# Reading a Nanobody Interface on an Isoprenyl Transferase

## The surface under the binder

The binder covers a patch made of one helix, the edge of a strand and several loops. The patch belongs to an isoprenyl transferase from Myxococcota, a type of enzyme that joins isoprene units into longer chains. The binder is a nanobody, and residues are counted straight along each chain rather than by an antibody scheme.

Target sequence: MNERTLPRHIAIILDGNGRWATSRGLPRTKGHESGVHKVRLAARACHERKIPVLTVYAFSAANWSRPAEEVDNLMRICREFAEDAHDELVSRGVRVVVVGDIDDEVPTATRKATERLIADTAGGTSMTLALALNYGGRRDMVNAMRAVAAQARAGLLLPEDIDPVSVRRFLSTSELPDADLVIRTGGEQRLSDFLPFEAAFAELFFTETLWPDFSEATLDDALAFYARRQRRFGRTDEQVGRTATTAEIGSI

Starting nanobody: QVQLVESGGGLVQAGGSLRLSCAASGIDISEYIMAWYRQDPGKQRALVARILTSGSTYYDDSVKGRFTISRDNAKNTVHLQMNSLKPEDTAVYYCNAQSYRSAANYWGQGTQVTVSS

Predicted complex (target, then binder):
């Protein structure tokens, strides 16, 4: 697979931890513990394949409605990831960023460990790993809309200059390219508030594989899917004959 | 519009001192990890010092004990006090601001520090 058919930005919804655990008679926390190791595997596999950006849905804003014990354990697991993956991410030159509202809602220990990981990796140039932590896509868009409105009121932005590019700059993902491929594990076929603006043109790969069972083979299946979609989207001359321009890529 | 503007660079004799300043506008630095990097010709930028939103600091081993990073959130500025300067400290120094809750990352234009023997 050549570089022209690889996505620049892969985004993953990590679903299936709970079902993986409960199908084995285990607490849901054990599923989350098993699944966190797969975040590290996914980052490594993307890095080895020269994928420039990986975003993972680490903790959604909707997850606050889960039982308090589960929320506490998810926050502990996020902290432990930041601590345990630190040296490998630093040594590989991976820049870690967070998107989401990790202020007072997120426990202090988790915020501190995450900030240290961000700080120690900030000079990395080989890949960006974005952690969507306490993230809500619609909430992020509302925040961007408020920022745009404030700019307009201050006379710094005219209403006619508002477009997708200018709005994009106010999203928490502003320094990342749009997502090219969204992967969701666990069998569901929806975005669940993940990157609704940034994934508008993404290929959507849905798999029954539960997140704790994610593997390099799972990633490679998603990449093969992406490559097939790029060929069909960009049309093939040998399979359909060349019609004048009209099978043109500009539909996206 | 976000800007980081460095100042305080220049020529200094070995053993001397300089104080670099980074004035930020368009952001509130209390919400950012602030850092100084330096770049030798032909090399990648290397971390010199950082200061977290909590005030916790880190220093590269080559500058530990000689350099001090500090922040003044009220004035929206970050400083690097550089003492006991060596010719090896000659580089362009860059101020960096990295958000810990978004992908936002900003760099200054750099200020030249030259340490003559």
């Amino acid at each position: 697979m050549n570089e022209r058919t690889l996505p620049r930005h892969i985004a993953i919804i990590l679903d299936g931890n709970g079902r993986w655990a409960t199908s084995r008679g285990l607490p849901r926390t054990k599923g989350h513990e098993s699944g966190v190791h797969k975040v590290r595997l996914a980052a490594r596999a993307c890095h080895e394949r020269k994928i420039p950006v990986l975003t993972v849905y680490a903790f959604s804003a909707a997850n606050w409605s889960r039982p308090a014990e589960e929320v506490d354990n998810l926050m502990r697991i996020c902290r432990e990831f930041a601590e345990d993956a630190h040296d490998e991410l630093v040594s590989r030159g991976v820049r870690v960023v967070v998107v989401g509202d990790i202020d007072d809602e997120v426990p202090t220990a988790t915020r501190k460990a995450t900030e240290r990981l961000i700080a120690d990796t900030a000079g990395g140039t080989s890949m960006t790993l974005a952690l969507a932590l306490n993230y809500g896509g619609r909430r992020d868009m509302v925040n961007a809309m408020r920022a745009v409105a404030a700019q307009a009121r201050a006379g710094l932005l005219l209403p006619e200059d508002i477009d997708p590019v200018s709005v994009r700059r106010f999203l928490s993902t502003s320094e990342l390219p749009d997502a090219d491929l969204v992967i969701r594990t666990g069998g569901e076929q929806r975005l669940s508030d993940f990157l609704p603006f940034e994934a508008a043109f993404a290929e959507l790969f849905f798999t029954e594989t539960l997140w704790p069972d994610f593997s390099e083979a799972t990633l490679d299946d998603a990449l093969a899917f992406y490559a097939r979609r790029q060929r069909r989207f960009g049309r093939t001359d040998e399979q359909v004959g060349r019609t004048a321009t009209t099978a043109e890529i500009g539909s996206i | 519009q976000v800007q980081l503007v460095e100042s305080g660079g220049g020529l200094v004799q070995a053993g001397g001192s300089l104080r670099l300043s980074c004035a930020a506008s368009g952001i509130d630095i209390s919400e950012y990890i602030m850092a100084w990097y330096r770049q030798d010709p032909g090399k990648q930028r290397a971390l010199v010092a950082r200061i977290l939103t909590s005030g916790s600091t880190y220093y590269d081993d080559s500058v530990k004990g000689r350099f001090t990073i500090s922040r003044d959130n009220a004035k929206n500025t970050v400083h690097l006090q550089m003492n006991s300067l060596k010719p090896e400290d000659t580089a362009v120094y860059y101020c960096n601001a990295q958000s810990y809750r978004s992908a936002a990352n900003y760099w200054g234009q750099g200020t030249q520090v030259t340490v003559s023997s």

The target's helix offers a mixed face: greasy I118 and A119 beside acidic E115 and D120, with basic R111, K112 and R116 close by. Its strand brings R95 and V97 to V99, and its loops bring S172, S174, E175 and L176.

In the starting model, binder I33 (CDR1) rests on E115, I118 and A119. From CDR2, R50 forms a salt bridge with D120, L52 touches E115, and T53 hydrogen-bonds to E115. In CDR3, S102 pairs backbone to backbone with V98, and A103 does the same with S172.

Structures and verdicts alike are computed: a model, not an experiment, judges whether each change strengthens, weakens or preserves binding.

## CDR1, CDR2 and the CDR3 tip

In trial 1, what happens when the starting design takes I33→L, R50→K, T53→G and S102→I together? The set is expected to hurt, so the running best is still the starting design. T53 loses the side chain that hydrogen-bonds to target E115, which may contribute. The changed binder has no reliable modelled pose, however, and four joint changes cannot be told apart.

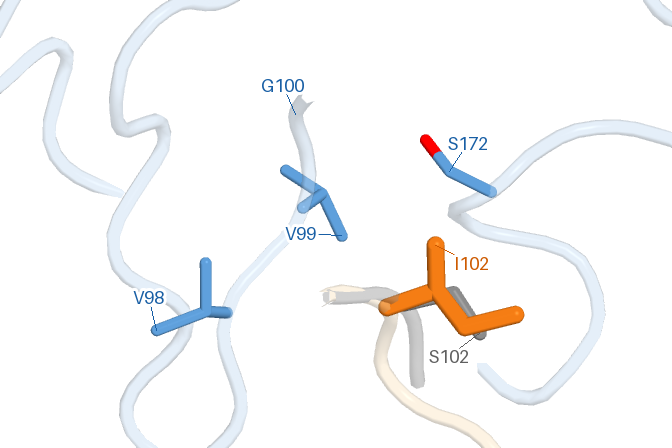
S102→I near target V98, V99, G100 and S172, with the old side chain gray, the new one orange and the target's residues blue. Throughout, dashed lines are the polar contacts of just the one model drawn; a bond that most other predictions lack is treated as absent in the text.

In trial 2, what does S99→T do, at a CDR3 position that only grazes target I118? It is expected to hurt, and the running best stands. The change adds just a methyl group, and so slight a contact doesn't explain the loss. Again the new pose is too uncertain to read.

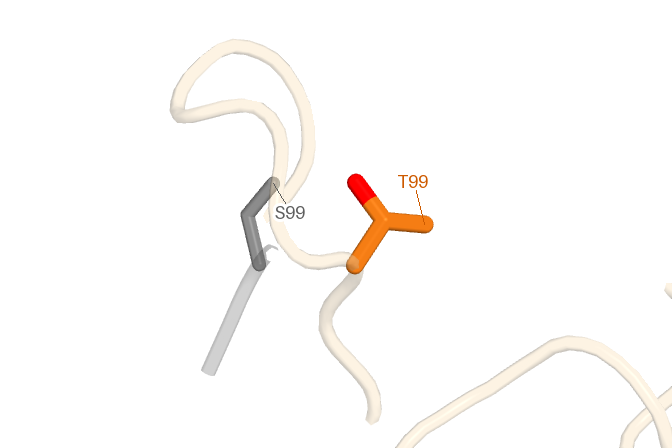
S99→T in CDR3, with no target residue close enough to be drawn.

In trial 3, what if the same serine loses its hydroxyl instead, through S99→A? This too is expected to hurt, and nothing is carried forward. Slightly larger and slightly smaller replacements both fail to improve the prediction, but without a dependable pose the contacts give no reason.

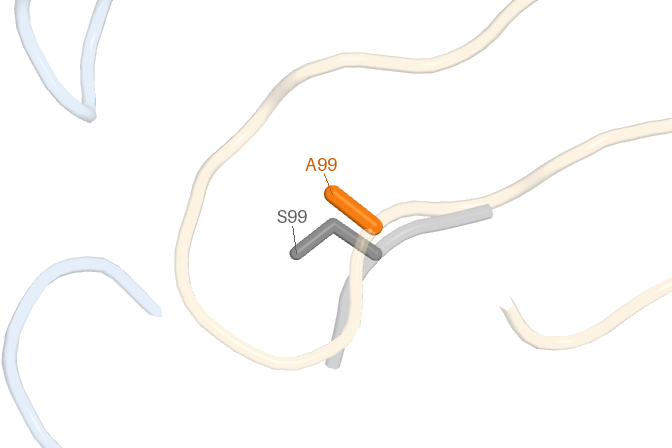
S99→A in CDR3, with no target residue close enough to be drawn.

In trial 4, how does the starting design respond to I33→V with A104→L? The pair is expected to hurt, leaving the running best in place. Valine is greasy but smaller than isoleucine, so it may fill less of the space by E115, I118 and A119. A104 begins with only a faint contact to E175. The model gives no trustworthy new pose, and the two effects remain mixed.

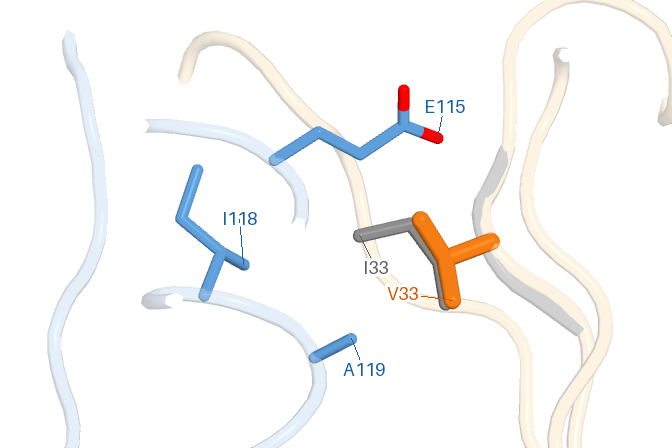
I33→V beside target E115, I118 and A119.

In trial 5, what about a bulkier CDR1 residue, I33→F, joined by S102→N? Together they are expected to hurt, and the running best is kept. The aromatic ring may be too large for the place isoleucine occupies on the helix. S102 starts out paired with V98 and touching S172, but whether asparagine keeps this is unknown, as the new pose is unclear.

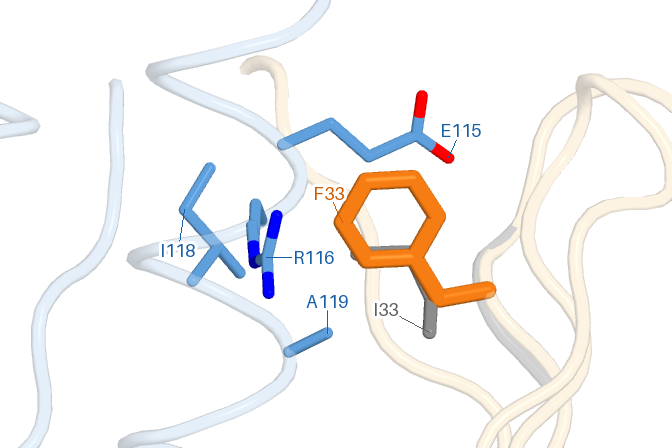
I33→F beside target E115, R116, I118 and A119.

In trial 6, what does R101→S do near the tip of CDR3? It is expected to hurt, so the starting design remains the running best. Arginine forms a salt bridge with target D103; serine has no charge to replace it, which is a likely reason, though the changed pose is unresolved.

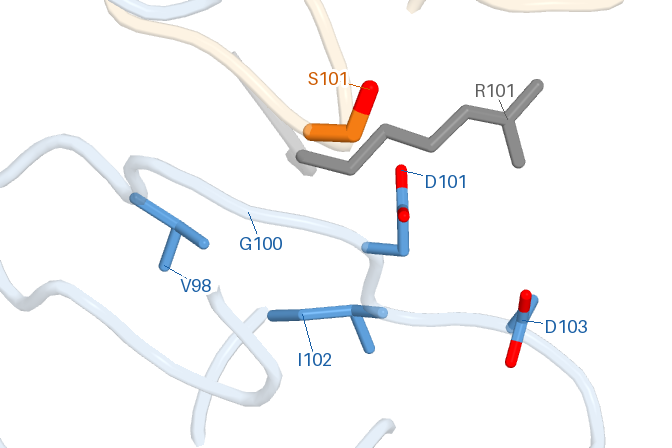
R101→S near target V98, G100, D101, I102 and D103.

## CDR2 and the far end of CDR3

In trial 7, what follows from putting two acids into CDR2, L52→D and S54→D? The pair is expected to help greatly and becomes the running best. Yet neither aspartate holds a steady contact, and L52's touch on E115 is gone. Elsewhere, Y100 reaches I118 and R101 forms a salt bridge with E115, while I33 leaves E115 and I118 and T53 loses its backbone hydrogen bond to E115. This mixture does not explain the size of the gain or divide it between the acids.

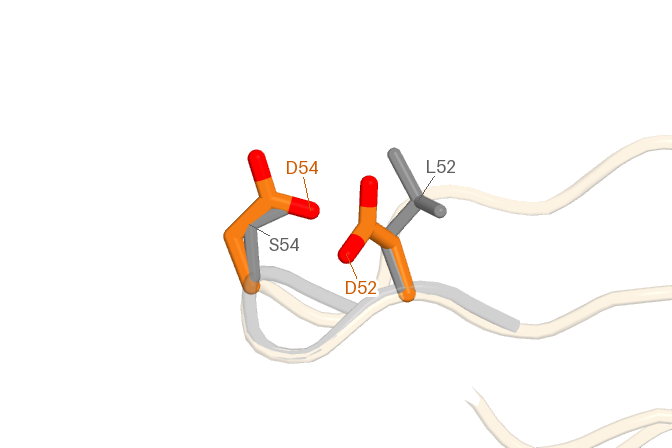
L52→D and S54→D in CDR2, with no target residue close enough to be drawn.

In trial 8, what do I29→V, Y100→F, A104→R and N105→G do to that design? The group is expected to help and is carried forward. R104's side chain now hydrogen-bonds to S174 and to the backbone of R169 and L171, and lies against E175; its length and positive charge plausibly suit this loop. F100 sits by I102 and D103 instead of E115 and I118. G105 gives up N105's hydrogen bond to the backbone of A122, and residue 29 touches nothing steadily. No single change can claim the gain.

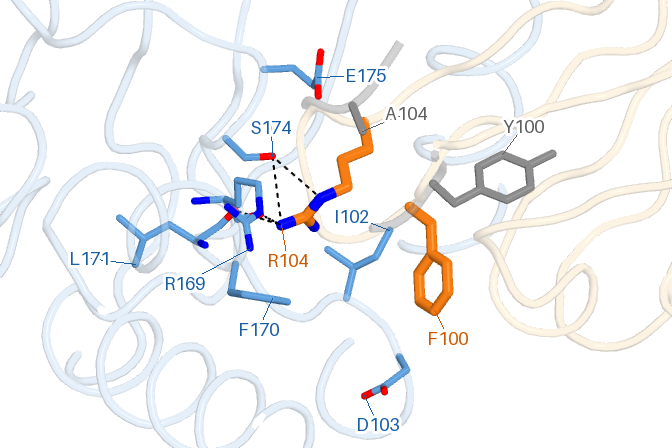
Y100→F and A104→R near target I102, D103, R169, F170, L171, S174 and E175.

In trial 9, what happens when residue 52 returns to its original side chain, D52→L? The change is expected to help, giving a new running best. D52 has a salt bridge with K112 but also sits close to E115, another acid. L52 touches both residues without a charge of its own, so relief from repulsion is a reasonable inference. I33 also regains A119.

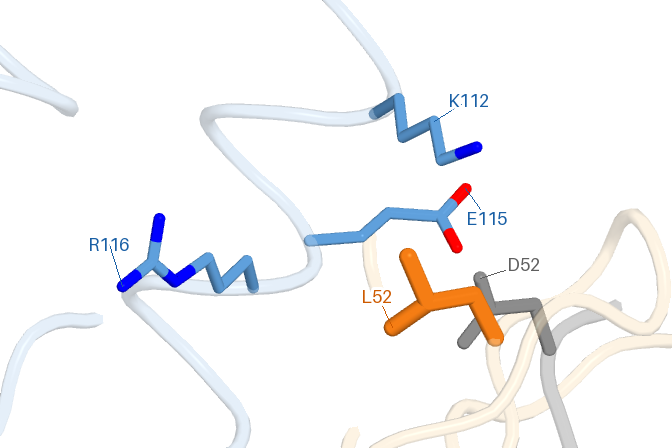
D52→L near target K112, E115 and R116.

In trial 10, can Y58→G matter, when Y58 has no steady contact with the target? It is expected to help, and the running best moves on. G58 makes no steady contact either, so any effect must be indirect. Around it, Q44 gains a hydrogen bond to T125, R50 settles against D120, and A103's backbone bonds to R95. The contacts do not show how residue 58 brings this about.

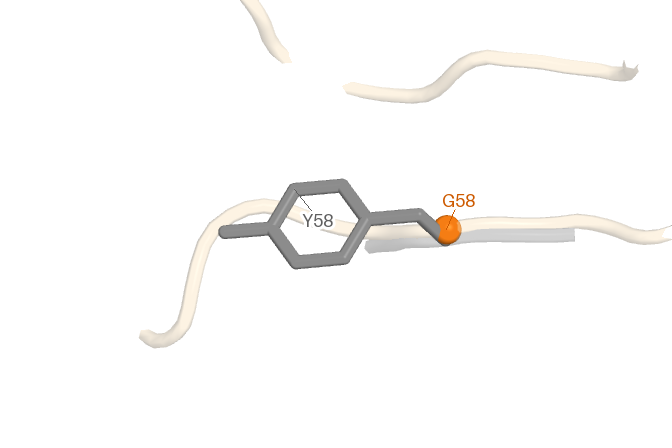
Y58→G in CDR2, with no target residue close enough to be drawn.

## CDR3 along the strand and loops

In trial 11, does a larger greasy residue suit the strand edge, through A103→I? The change is expected to hurt, so A103 stays. I103 keeps V97 and L176 and adds T173 and E175, but loses the backbone hydrogen bonds to R95 and S172. Neighbouring S102 also loses its pairing with V98. The added bulk probably disturbs this backbone pairing, and the extra contacts don't make up for it.

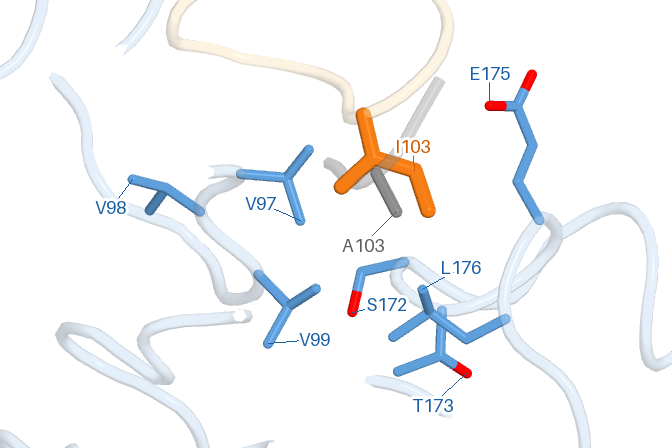
A103→I among target V97, V98, V99, S172, T173, E175 and L176.

In trial 12, what if D54→S, F100→Y, R104→A and G105→N are made at once? They are expected to hurt greatly, and the running best is untouched. A104 loses all of R104's hydrogen bonds, and its short, uncharged side chain is a plausible part of the problem. Y100 gains a hydrogen bond to D103 but leaves R111, while S54 loses D54's faint contact with K112. The blame cannot be divided.

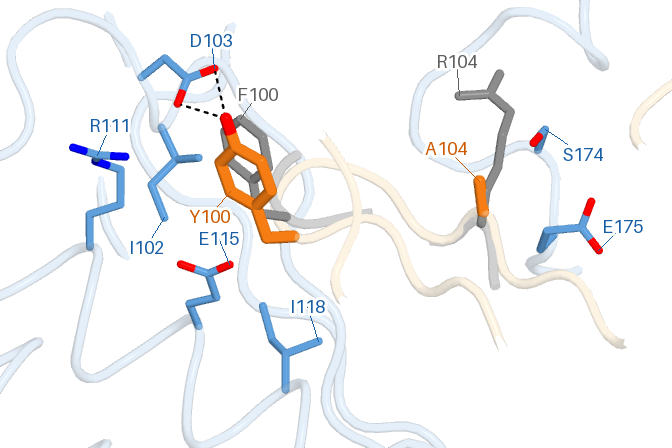
F100→Y and R104→A near target I102, D103, R111, E115, I118, S174 and E175.

In trial 13, what does G105→P do, where glycine only brushes R95? It is expected to hurt greatly, so glycine remains. P105 meets R95 just as lightly, but S102 loses S172, T53 loses its bond to R111, and R104 loses one to the backbone of R169. Proline's ring restricts the chain, which may disturb the loop around it.

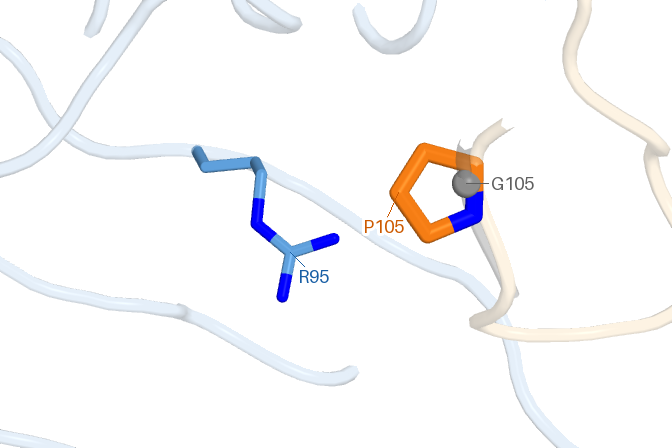
G105→P near target R95.

## The helix under CDR1 and CDR2

In trial 14, can a long, charged side chain replace the greasy one, I33→R? The change is expected to hurt greatly, and I33 is retained. R33 hydrogen-bonds to the backbone of A119 but gives up E115 and I118, and Y37 loses its bonds to the backbone of A119, D120 and A122. A charged chain is probably a poor substitute on this greasy spot.

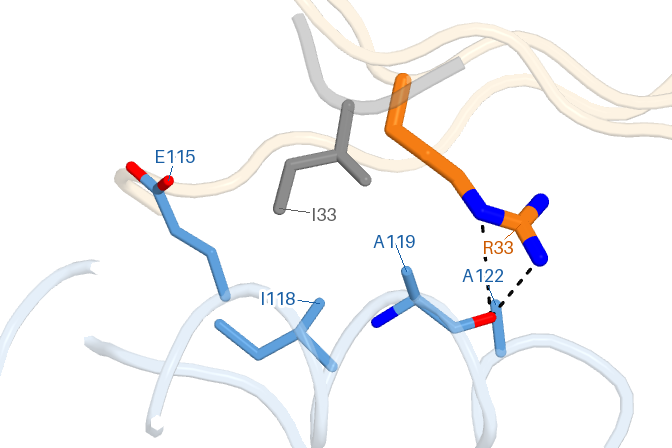
I33→R near target E115, I118, A119 and A122.

In trial 15, what do two conservative changes, S102→T and R104→K, achieve? They are expected to make little difference, and the running best is unchanged. T102 keeps the pairing with V98 and the contact with S172. K104 stays by E175 but loses arginine's hydrogen bonds; keeping the positive charge may be enough, although the two effects could also offset each other.

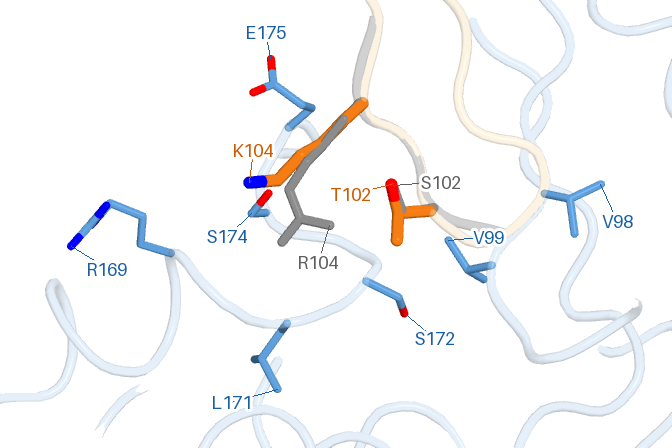
R104→K and S102→T near target V98, V99, R169, L171, S172, S174 and E175.

In trial 16, what happens when CDR2 takes R50→E and L52→Y? The pair is expected to hurt greatly and is not carried forward. E50 replaces a salt bridge to D120 with a like charge beside it, a likely source of repulsion. Y52 keeps E115 and exchanges K112 for R116. D54 gains a salt bridge with K112, but the prediction still falls.

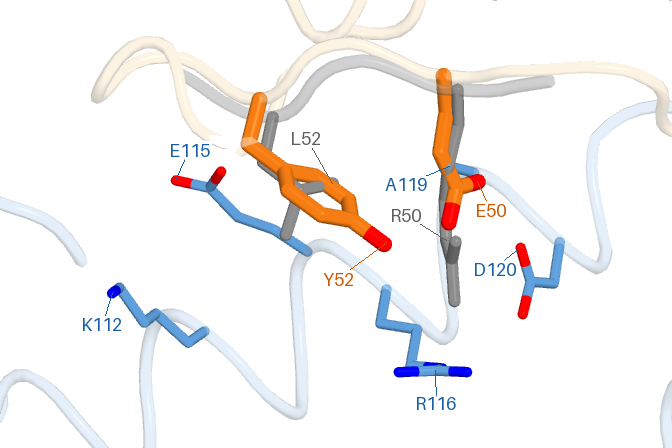
R50→E and L52→Y near target K112, E115, R116, A119 and D120.

## The complete interface

The overall best is the design reached in trial 10. It differs from the start by I29→V, S54→D, Y58→G, Y100→F, A104→R and N105→G, and is predicted to bind far better.

Final nanobody: QVQLVESGGGLVQAGGSLRLSCAASGIDVSEYIMAWYRQDPGKQRALVARILTDGSTGYDDSVKGRFTISRDNAKNTVHLQMNSLKPEDTAVYYCNAQSFRSARGYWGQGTQVTVSS

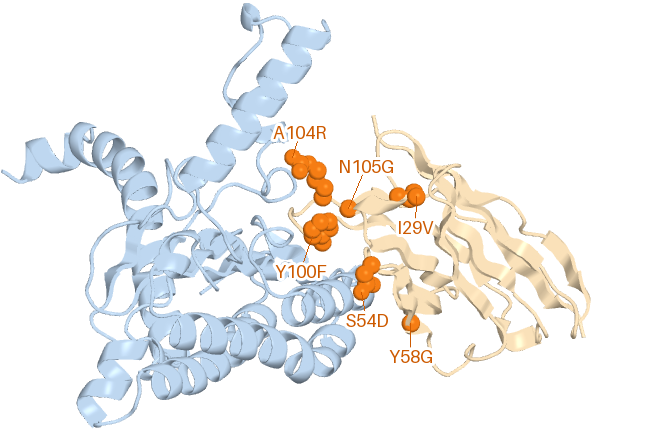
The whole final complex, with the target pale blue, the binder pale orange and the side chains that differ from the start shown as orange spheres.

## What this target wants from a binder

The predictions favor a greasy, mid-sized residue at 33, over E115, I118 and A119. Arginine alone there is strongly disfavored; leucine, valine and phenylalanine did poorly too, but only alongside other changes. At 50, a positive charge facing D120 looks valuable, and at 52 leucine is favored over aspartate beside E115. T53, which bonds to E115 and R111, seems worth keeping, though it was changed only within a group.

Along CDR3, a small residue at 103 protects the backbone pairing with S172, and 102 appears to tolerate threonine. A long, positive side chain at 104 suits the loop near E175, with lysine perhaps as good as arginine. Glycine is favored over proline at 105. Phenylalanine at 100 belongs to the best design, but its own share is unproven. S99 resists both replacements tried, for reasons the contacts do not show.

Residues away from the contacts also count: glycine at 58 is expected to help, and aspartate at 54 may. Above all, avoid placing acids against E115 or D120, bulk at 103, and a rigid residue at 105.